Changing a nanobody against a phage tail assembly protein

The target is a phage tail assembly protein from Dyella sp. M7H15-1.

Target sequence: MWKTWFTTAAAWICCRLRARHWGCDVSDDYQKPDYIEEVDGGVVITLAAPATINGQSVQTLSMREPCGRDLKAAQNAKGTDADKEFRLFANLLECTPADVEELTLRNLRRVQEAFKFFRGSDQSE

Starting nanobody, numbered sequentially along the chain: QVQLVESGGGLVQPGRSLRLSCAASGYTLFLADVAWYRQAPGKQRELVASILSPLYIEYADSVKGRFTISRDNGKNTVYLQMNSLKPEDTAVYYCNVKDYNYWGQGTQVTVSS

Predicted complex (target, then binder):
């Protein structure tokens, strides 16, 4: 009797957990790494090791939210695809492409994940 | 309207190679997170490879060293070079743009003697 009600309520609770994501928000947990903090207008990225950005040693990077203009400008830039990527990130981090090129691969991966987060979050709408 | 068209599938003998193509229209693949998935009969769809940039590529363990994903931004196309094919690679291969969850219709790859 009680279990029948909780079985029905359990179906609602299970549906509620999945159905709080009725648009199939099935990727919530796996989309944001712990080193990315959302802030107004962008994200703050905690680095794996200190990096030199604009002549200063930093432990975090601020990436502003990219827009279509940023992507278009980077795609139209000269150079290899890697050069275009570095220029995009330099613009979003407000630093130089050389600063991005000198990031360790562990730190560069974190920057790439932050950008990917913004592209993936459009999908949740 | 976004369209993804996979091609390059077919029937091949073990040890041979195929190159799959995913051509996009209505959407630029530049720095898009593009992936190849495959689904064998009776199995769940699995990630094979993904590419965000030349410096951000991932492979499933089962295909590392045999498959290579690449992108030609000039042709707005992503490729999957599949070398040393094995019967367990038999599946329908799907191209996916993760940003907007766009999927192609799939291309069949069959590896058998």
């Amino acid at each position: 009797m009680w279990k029948t009600w909780f079985t029905t309520a359990a179906a609602w609770i299970c549906c509620r957990l999945r159905a709080r994501h009725w648009g199939c928000d099935v990727s919530d947990d796996y989309q944001k790494p712990d080193y990315i903090e959302e802030v107004d207008g962008g994200v703050v990225i905690t680095l794996a090791a200190p990096a030199t950005i604009n002549g200063q040693s930093v432990q975090t990077l601020s990436m502003r939210e990219p827009c279509g203009r940023d992507l278009k400008a980077a795609q139209n830039a000269k150079g290899t695809d890697a050069d275009k990527e570095f220029r995009l990130f330099a613009n979003l981090l407000e630093c130089t492409p050389a600063d991005v090129e000198e990031l360790t691969l562990r730190n560069l991966r974190r920057v790439q994940e932050a950008f990917k987060f913004f592209r993936g979050s459009d999908q949740s709408e | 309207q976004v369209q993804l068209v996979e091609s390059g599938g077919g029937l091949v003998q073990p040890g041979r190679s195929l190159r799959l193509s995913c051509a996009a229209s209505g959407y630029t693949l530049f720095l898009a997170d593009v992936a190849w998935y495959r689904q064998a009969p009776g199995k769940q769809r699995e990630l094979v490879a993904s590419i965000l940039s030349p410096l951000y590529i991932e492979y499933a363990d089962s295909v590392k060293g045999r498959f290579t994903i690449s992108r030609d931004n000039g042709k707005n196309t992503v490729y999957l070079q599949m070398n040393s094919l094995k019967p367990e690679d038999t599946a329908v291969y799907y191209c996916n743009v993760k940003d907007y969850n766009y999927w192609g219709q799939g291309t069949q790859v069959t590896v058998s003697s």

Every structure and outcome here comes from computation, so "better" and "worse" describe predictions and not measured binding.

Problem: The nanobody's D33, in CDR1, lies against the target's K116 and forms a salt bridge with it. What does D33G do?

Solution: It is expected to hurt, and the variant cannot be placed reliably on the target. Glycine has no side chain to pair with the lysine, which is a likely cause. The starting design remains the parent sequence.

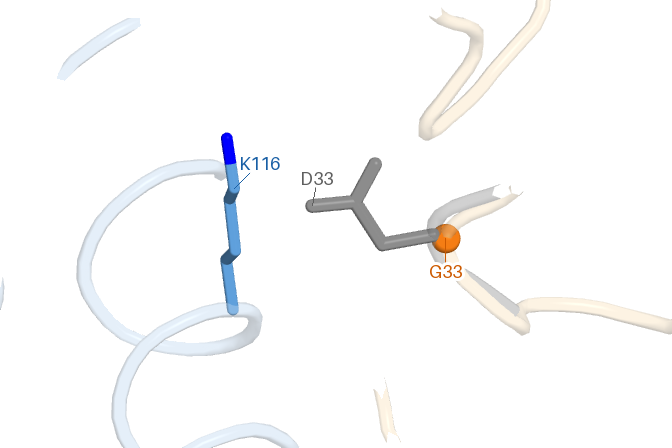
D33G near the target's K116, laid onto the parent's pose, with the old side chain gray, the new one orange and target residues blue. Dashes in these pictures mark polar contacts in a single prediction; only those that persist from model to model count as bonds in the text.

Problem: S53, in CDR2, hydrogen bonds to the target's E85. How does S53N fare?

Solution: The modelled interaction gets weaker, with no dependable pose, and S53 stays. Asparagine can also donate a hydrogen bond, but its longer side chain may not fit where the small hydroxyl does.

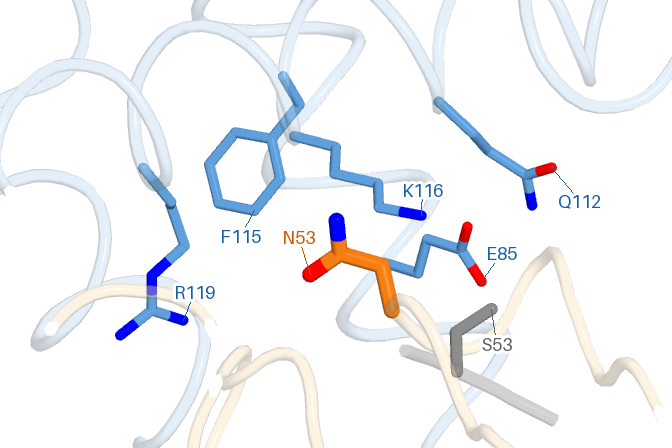
S53N on the parent's pose, near the target's E85, Q112, F115, K116 and R119.

Problem: In CDR1, F30 nestles against the target's L71, A74, Q75 and K84, and its backbone hydrogen bonds to R119. In CDR2, P54 rests on the target's D81. What happens with F30S+P54L?

Solution: The pair is predicted to destabilize the complex and is dropped. The binding geometry becomes uncertain. Losing a well-packed ring could be responsible, as could losing proline's rigidity, and this round cannot separate them.

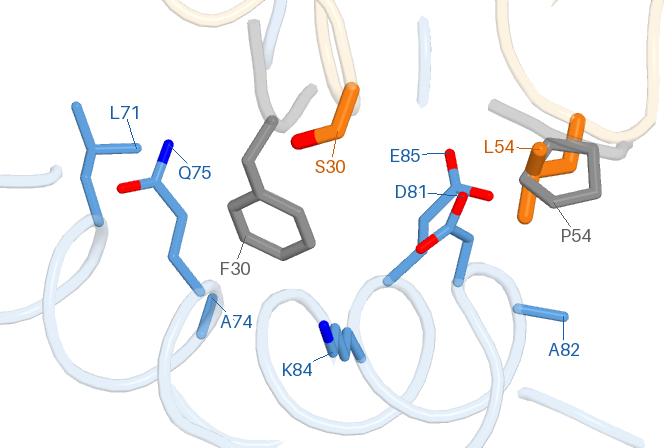
F30S+P54L, with the target's L71, A74, Q75, D81 and K84.

Problem: In CDR2, L55 touches the target's F86, while Y56 lies along its R109 and Q112 and hydrogen bonds to E113. What about L55F+Y56K?

Solution: This is expected to hurt, and no convincing pose emerges, so the parent is unchanged. Lysine gives up a flat ring and could bring positive charge near the target's R109, though either change might be at fault.

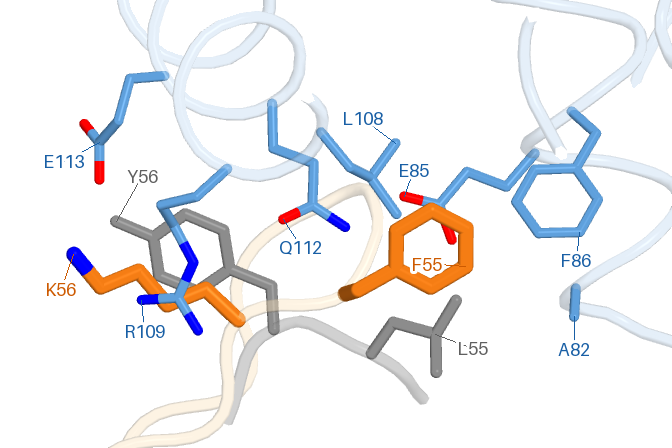
L55F+Y56K on the parent's pose, near the target's F86, R109, Q112 and E113.

Problem: What does L55F do alone, replacing the leucine that touches the target's F86?

Solution: The modelled interaction is about the same, and L55 is retained. The ring reaches the target's A82 and L108 as well as F86, but the added contact brings no clear gain. This suggests that the previous round's loss involves Y56K.

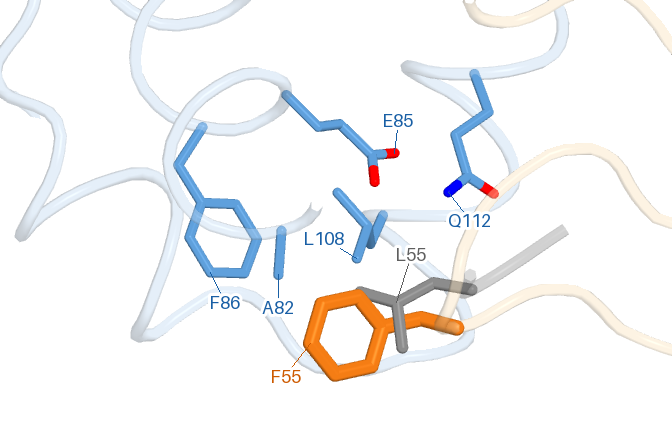
L55F, with the target's A82, F86 and L108.

Problem: At the same spot beside the target's F86, how does L55Y compare with the parent?

Solution: It is predicted to destabilize the complex, leaves the pose in doubt, and is set aside. Since leucine and phenylalanine both fit, tyrosine's hydroxyl may be too polar or too long for this greasy patch.

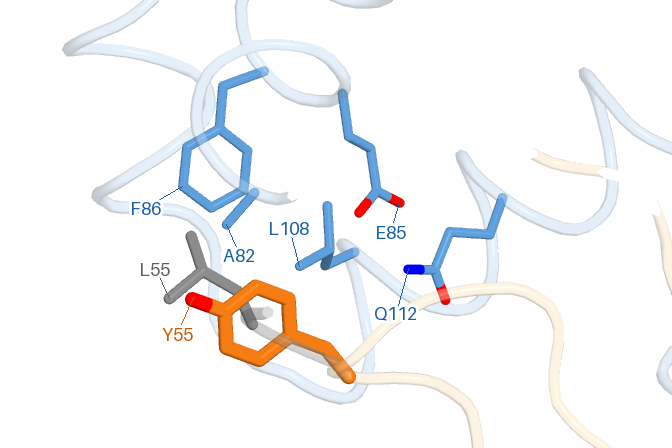
L55Y, with the target's A82, F86 and L108.

Problem: F30N replaces the ring that sits among the target's L71, A74, Q75 and K84. What is the result?

Solution: The modelled interaction weakens and no trustworthy pose is found, so F30 stays. A small polar amide probably cannot cover this largely nonpolar surface as phenylalanine does.

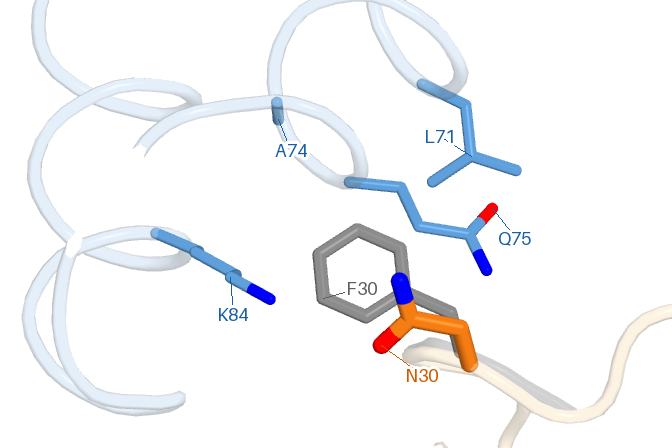
F30N on the parent's pose, near the target's L71, A74, Q75 and K84.

Problem: A32, in CDR1, only grazes the target's R119. What comes of A32D?

Solution: It is expected to hurt, with no reliable placement, and is discarded. An acid near an arginine sounds attractive, and the contacts do not explain the loss. Perhaps the loop has no room for a larger, charged group.

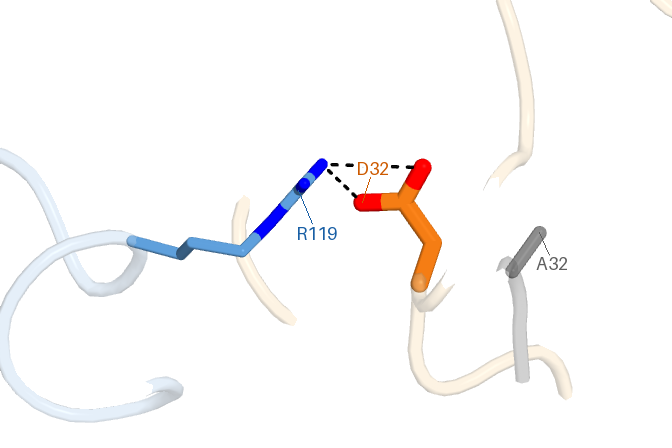
A32D beside the target's R119.

Problem: In CDR3, D99 lies against the target's R119 and forms a salt bridge with it, while Y100 just brushes the target's Q123. What does D99R+Y100N do?

Solution: The pair is predicted to stabilize the complex and becomes the parent sequence. R99 rests on the target's Y30 and G120 and hydrogen bonds to the backbone of K116 and F117. N100 lightly touches the target's R119 through Q123, and the nanobody's N101 gains a hydrogen bond to the target's S27. Arginine suits backbone carbonyls, which may more than repay the lost salt bridge, but neither change is tested alone.

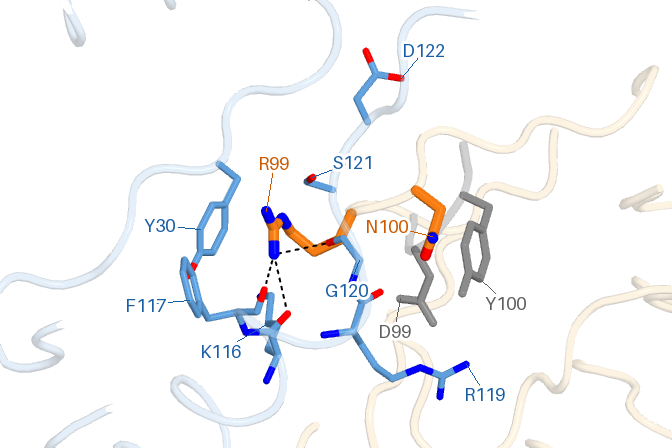
D99R+Y100N, with the target's Y30, K116, F117, R119 and G120.

Problem: L31, in CDR1, now contacts the target's E85 and F115, with a backbone hydrogen bond to R119. R99 holds the target's backbone at K116 and F117. How does L31A+R99K fare?

Solution: The modelled interaction gets much weaker, the pose is unresolved, and both changes are dropped. Alanine removes hydrophobic bulk, and lysine keeps the charge without arginine's broad array of hydrogen bond donors. Either or both could matter.

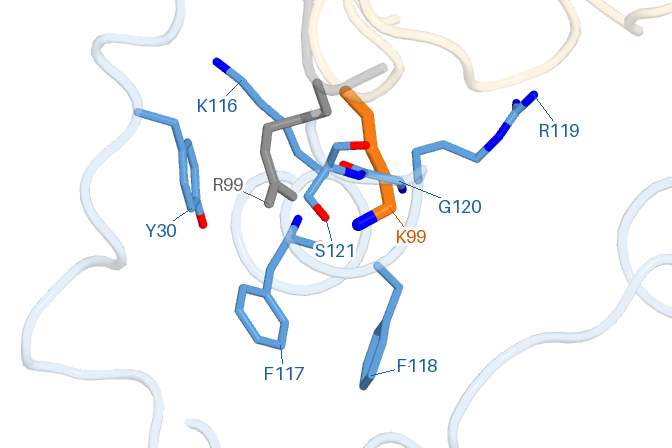
R99K on the parent's pose, near the target's Y30, K116, F117 and G120.

Problem: Y27, in CDR1, leans on the target's R119 and hydrogen bonds to it. What happens with Y27K?

Solution: It is expected to help and is carried forward. K27 only skims the target's D122 and E125, but the nanobody shifts. Its Y56 gains packing and a hydrogen bond with the target's K116, its Y94 meets the target's W22, and its N101 loses the bond to S27. The benefit may come from this repositioning or from lysine's attraction to the nearby acids.

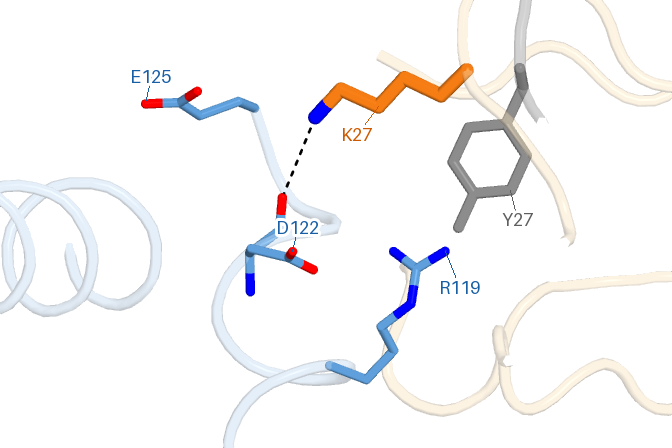
Y27K, with the target's R119, D122 and E125.

Problem: L52, in CDR2, sits against the target's Q112 and K116. What is the effect of L52F?

Solution: The modelled interaction gets stronger, and F52 joins the parent sequence. It keeps both contacts and adds the target's F89 and F115, so the larger ring plausibly fills an aromatic hollow. Elsewhere, the nanobody's K98 no longer sits close to the like-charged K116, and its W103 loses contact with the target's W22.

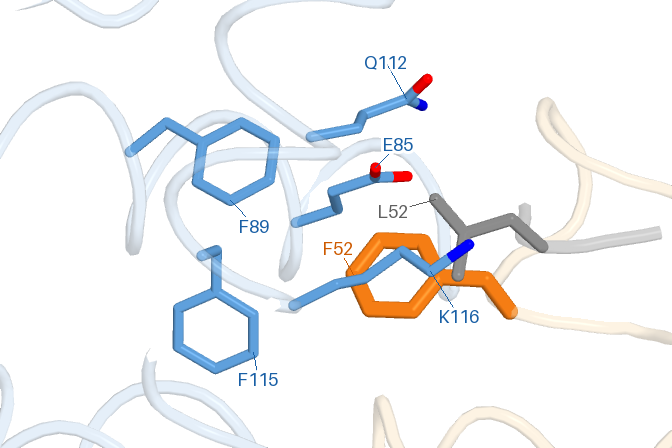
L52F, with the target's F89, Q112, F115 and K116.

Problem: T28, in CDR1, hydrogen bonds to the target's Q75 and, through its backbone, to R119. What does T28Y do?

Solution: It is predicted to destabilize the complex, so T28 stays. Tyrosine keeps the backbone bond but only leans on Q75, and the pose moves. Its bulk may push the loop out of position.

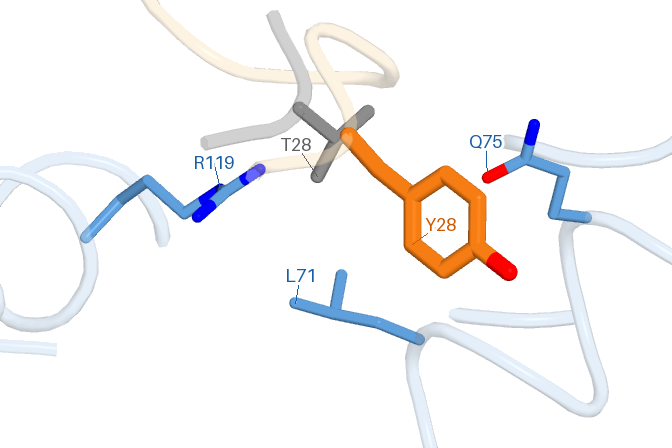
T28Y, with the target's L71, Q75 and R119.

Problem: Y56 now lies across the target's R109, Q112, E113 and K116, hydrogen bonding to E113. R99 touches the target's Y30 and G120 and bonds to S121 and the backbone of K116 and F117. What about Y56R+R99Y?

Solution: This is expected to hurt badly and is not kept. In a shifted pose, R56 forms a salt bridge with E113 and a hydrogen bond to Q112, but sits near the positive R109 and K116. Y99 still touches Y30 and G120, yet trades arginine's hydrogen bonds for a backbone bond to Q123. Repulsion and lost bonds are both plausible causes.

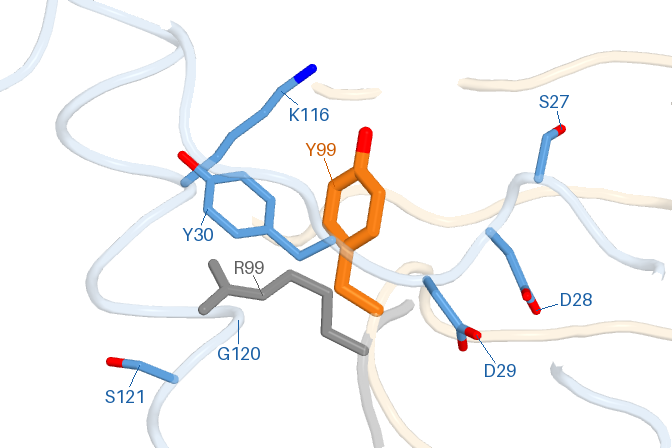
R99Y, with the target's Y30, K116, G120 and S121.

Problem: T28D puts an acid in place of the threonine bonded to the target's Q75 and R119. How does it compare?

Solution: Predicted stability is essentially unchanged, and the parent keeps T28. The pose shifts, and D28 retains only the backbone bond to R119. The Q75 bond therefore looks dispensable, which supports bulk as tyrosine's problem.

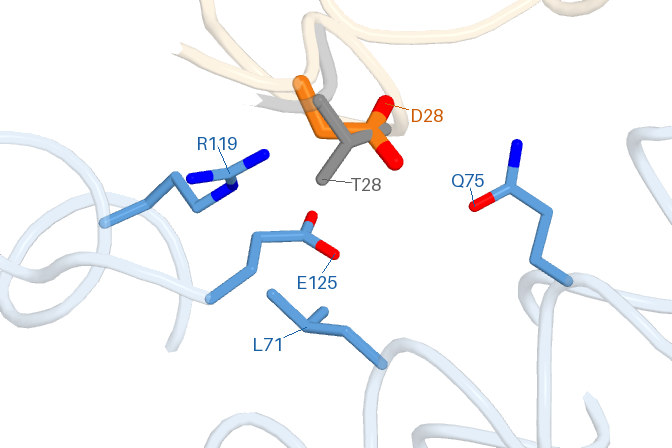
T28D, with the target's Q75 and R119.

Problem: S53G removes the side chain that hydrogen bonds to the target's E85. What follows?

Solution: The modelled interaction becomes far weaker, and S53 stays. Glycine hardly reaches E85 and the nanobody shifts. New contacts, from its K27 to the target's D122 backbone and from its P54 to the target's A82, do not compensate. Taken with S53N, this suggests the site needs a donor of serine's size.

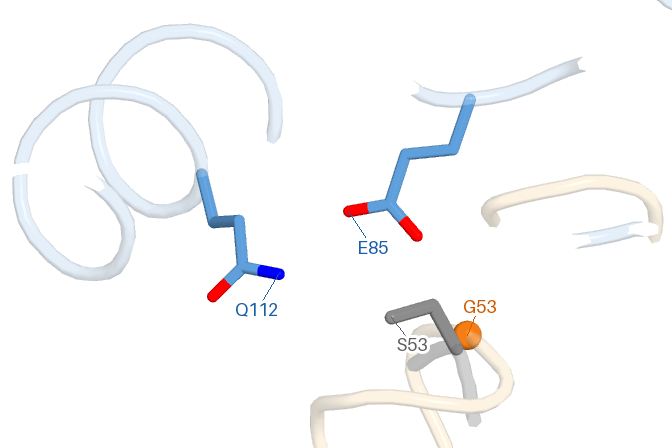
S53G, with the target's E85 and Q112.

Problem: F30 sits among the target's L71, A74, Q75 and K84, and D33 pairs with the target's K116. What does F30W+D33Y do?

Solution: It is predicted to destabilize the complex severely, yields no credible pose, and is dropped. Tryptophan may overfill the site, and tyrosine, like glycine earlier, cannot make the salt bridge. Their shares of the loss are unknown.

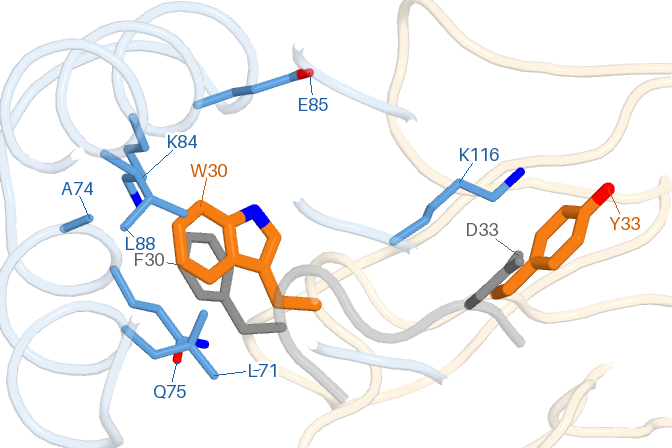
F30W+D33Y, with the target's L71, A74, Q75, K84 and K116.

The best design carries Y27K+L52F+D99R+Y100N. Its modelled interaction is much stronger than the starting design's, and its interface is predicted with confidence, although its K27 ends up near the target's like-charged R119.

Its sequence: QVQLVESGGGLVQPGRSLRLSCAASGKTLFLADVAWYRQAPGKQRELVASIFSPLYIEYADSVKGRFTISRDNGKNTVYLQMNSLKPEDTAVYYCNVKRNNYWGQGTQVTVSS

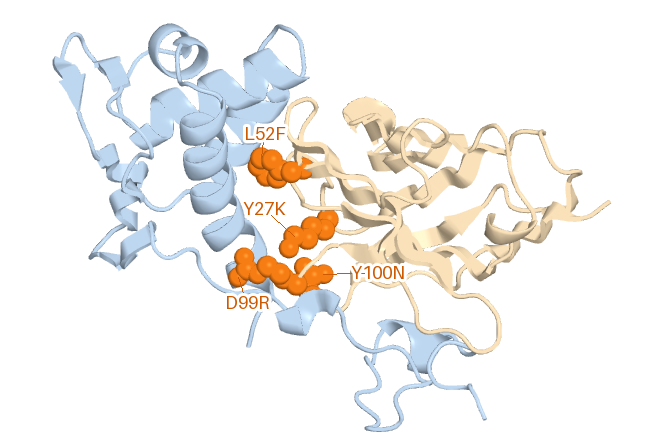
The whole final complex, with the target pale blue, the nanobody pale orange and the side chains that differ from the start as orange spheres.

Against this target, the predictions favor nonpolar side chains that fit closely: phenylalanine at nanobody position 30 against the target's L71 and A74, phenylalanine at 52 against F89 and F115, and leucine or phenylalanine at 55 against F86. They favor precise polar partners too, with aspartate at 33 for the target's K116 and serine at 53 for E85, while the CDR1 backbone holds R119. In CDR3, they prefer arginine at 99, reaching the target's backbone, together with asparagine at 100. Lysine beats tyrosine at 27, and keeping L31 and Y56 looks prudent, though those two are only changed in pairs.

The predictions argue against tyrosine at 28 or 55, a small polar residue at 30, an acid at 32, and removing the charge at 33 or the hydroxyl at 53. Positive charge at 56, beside the target's R109 and K116, also looks risky.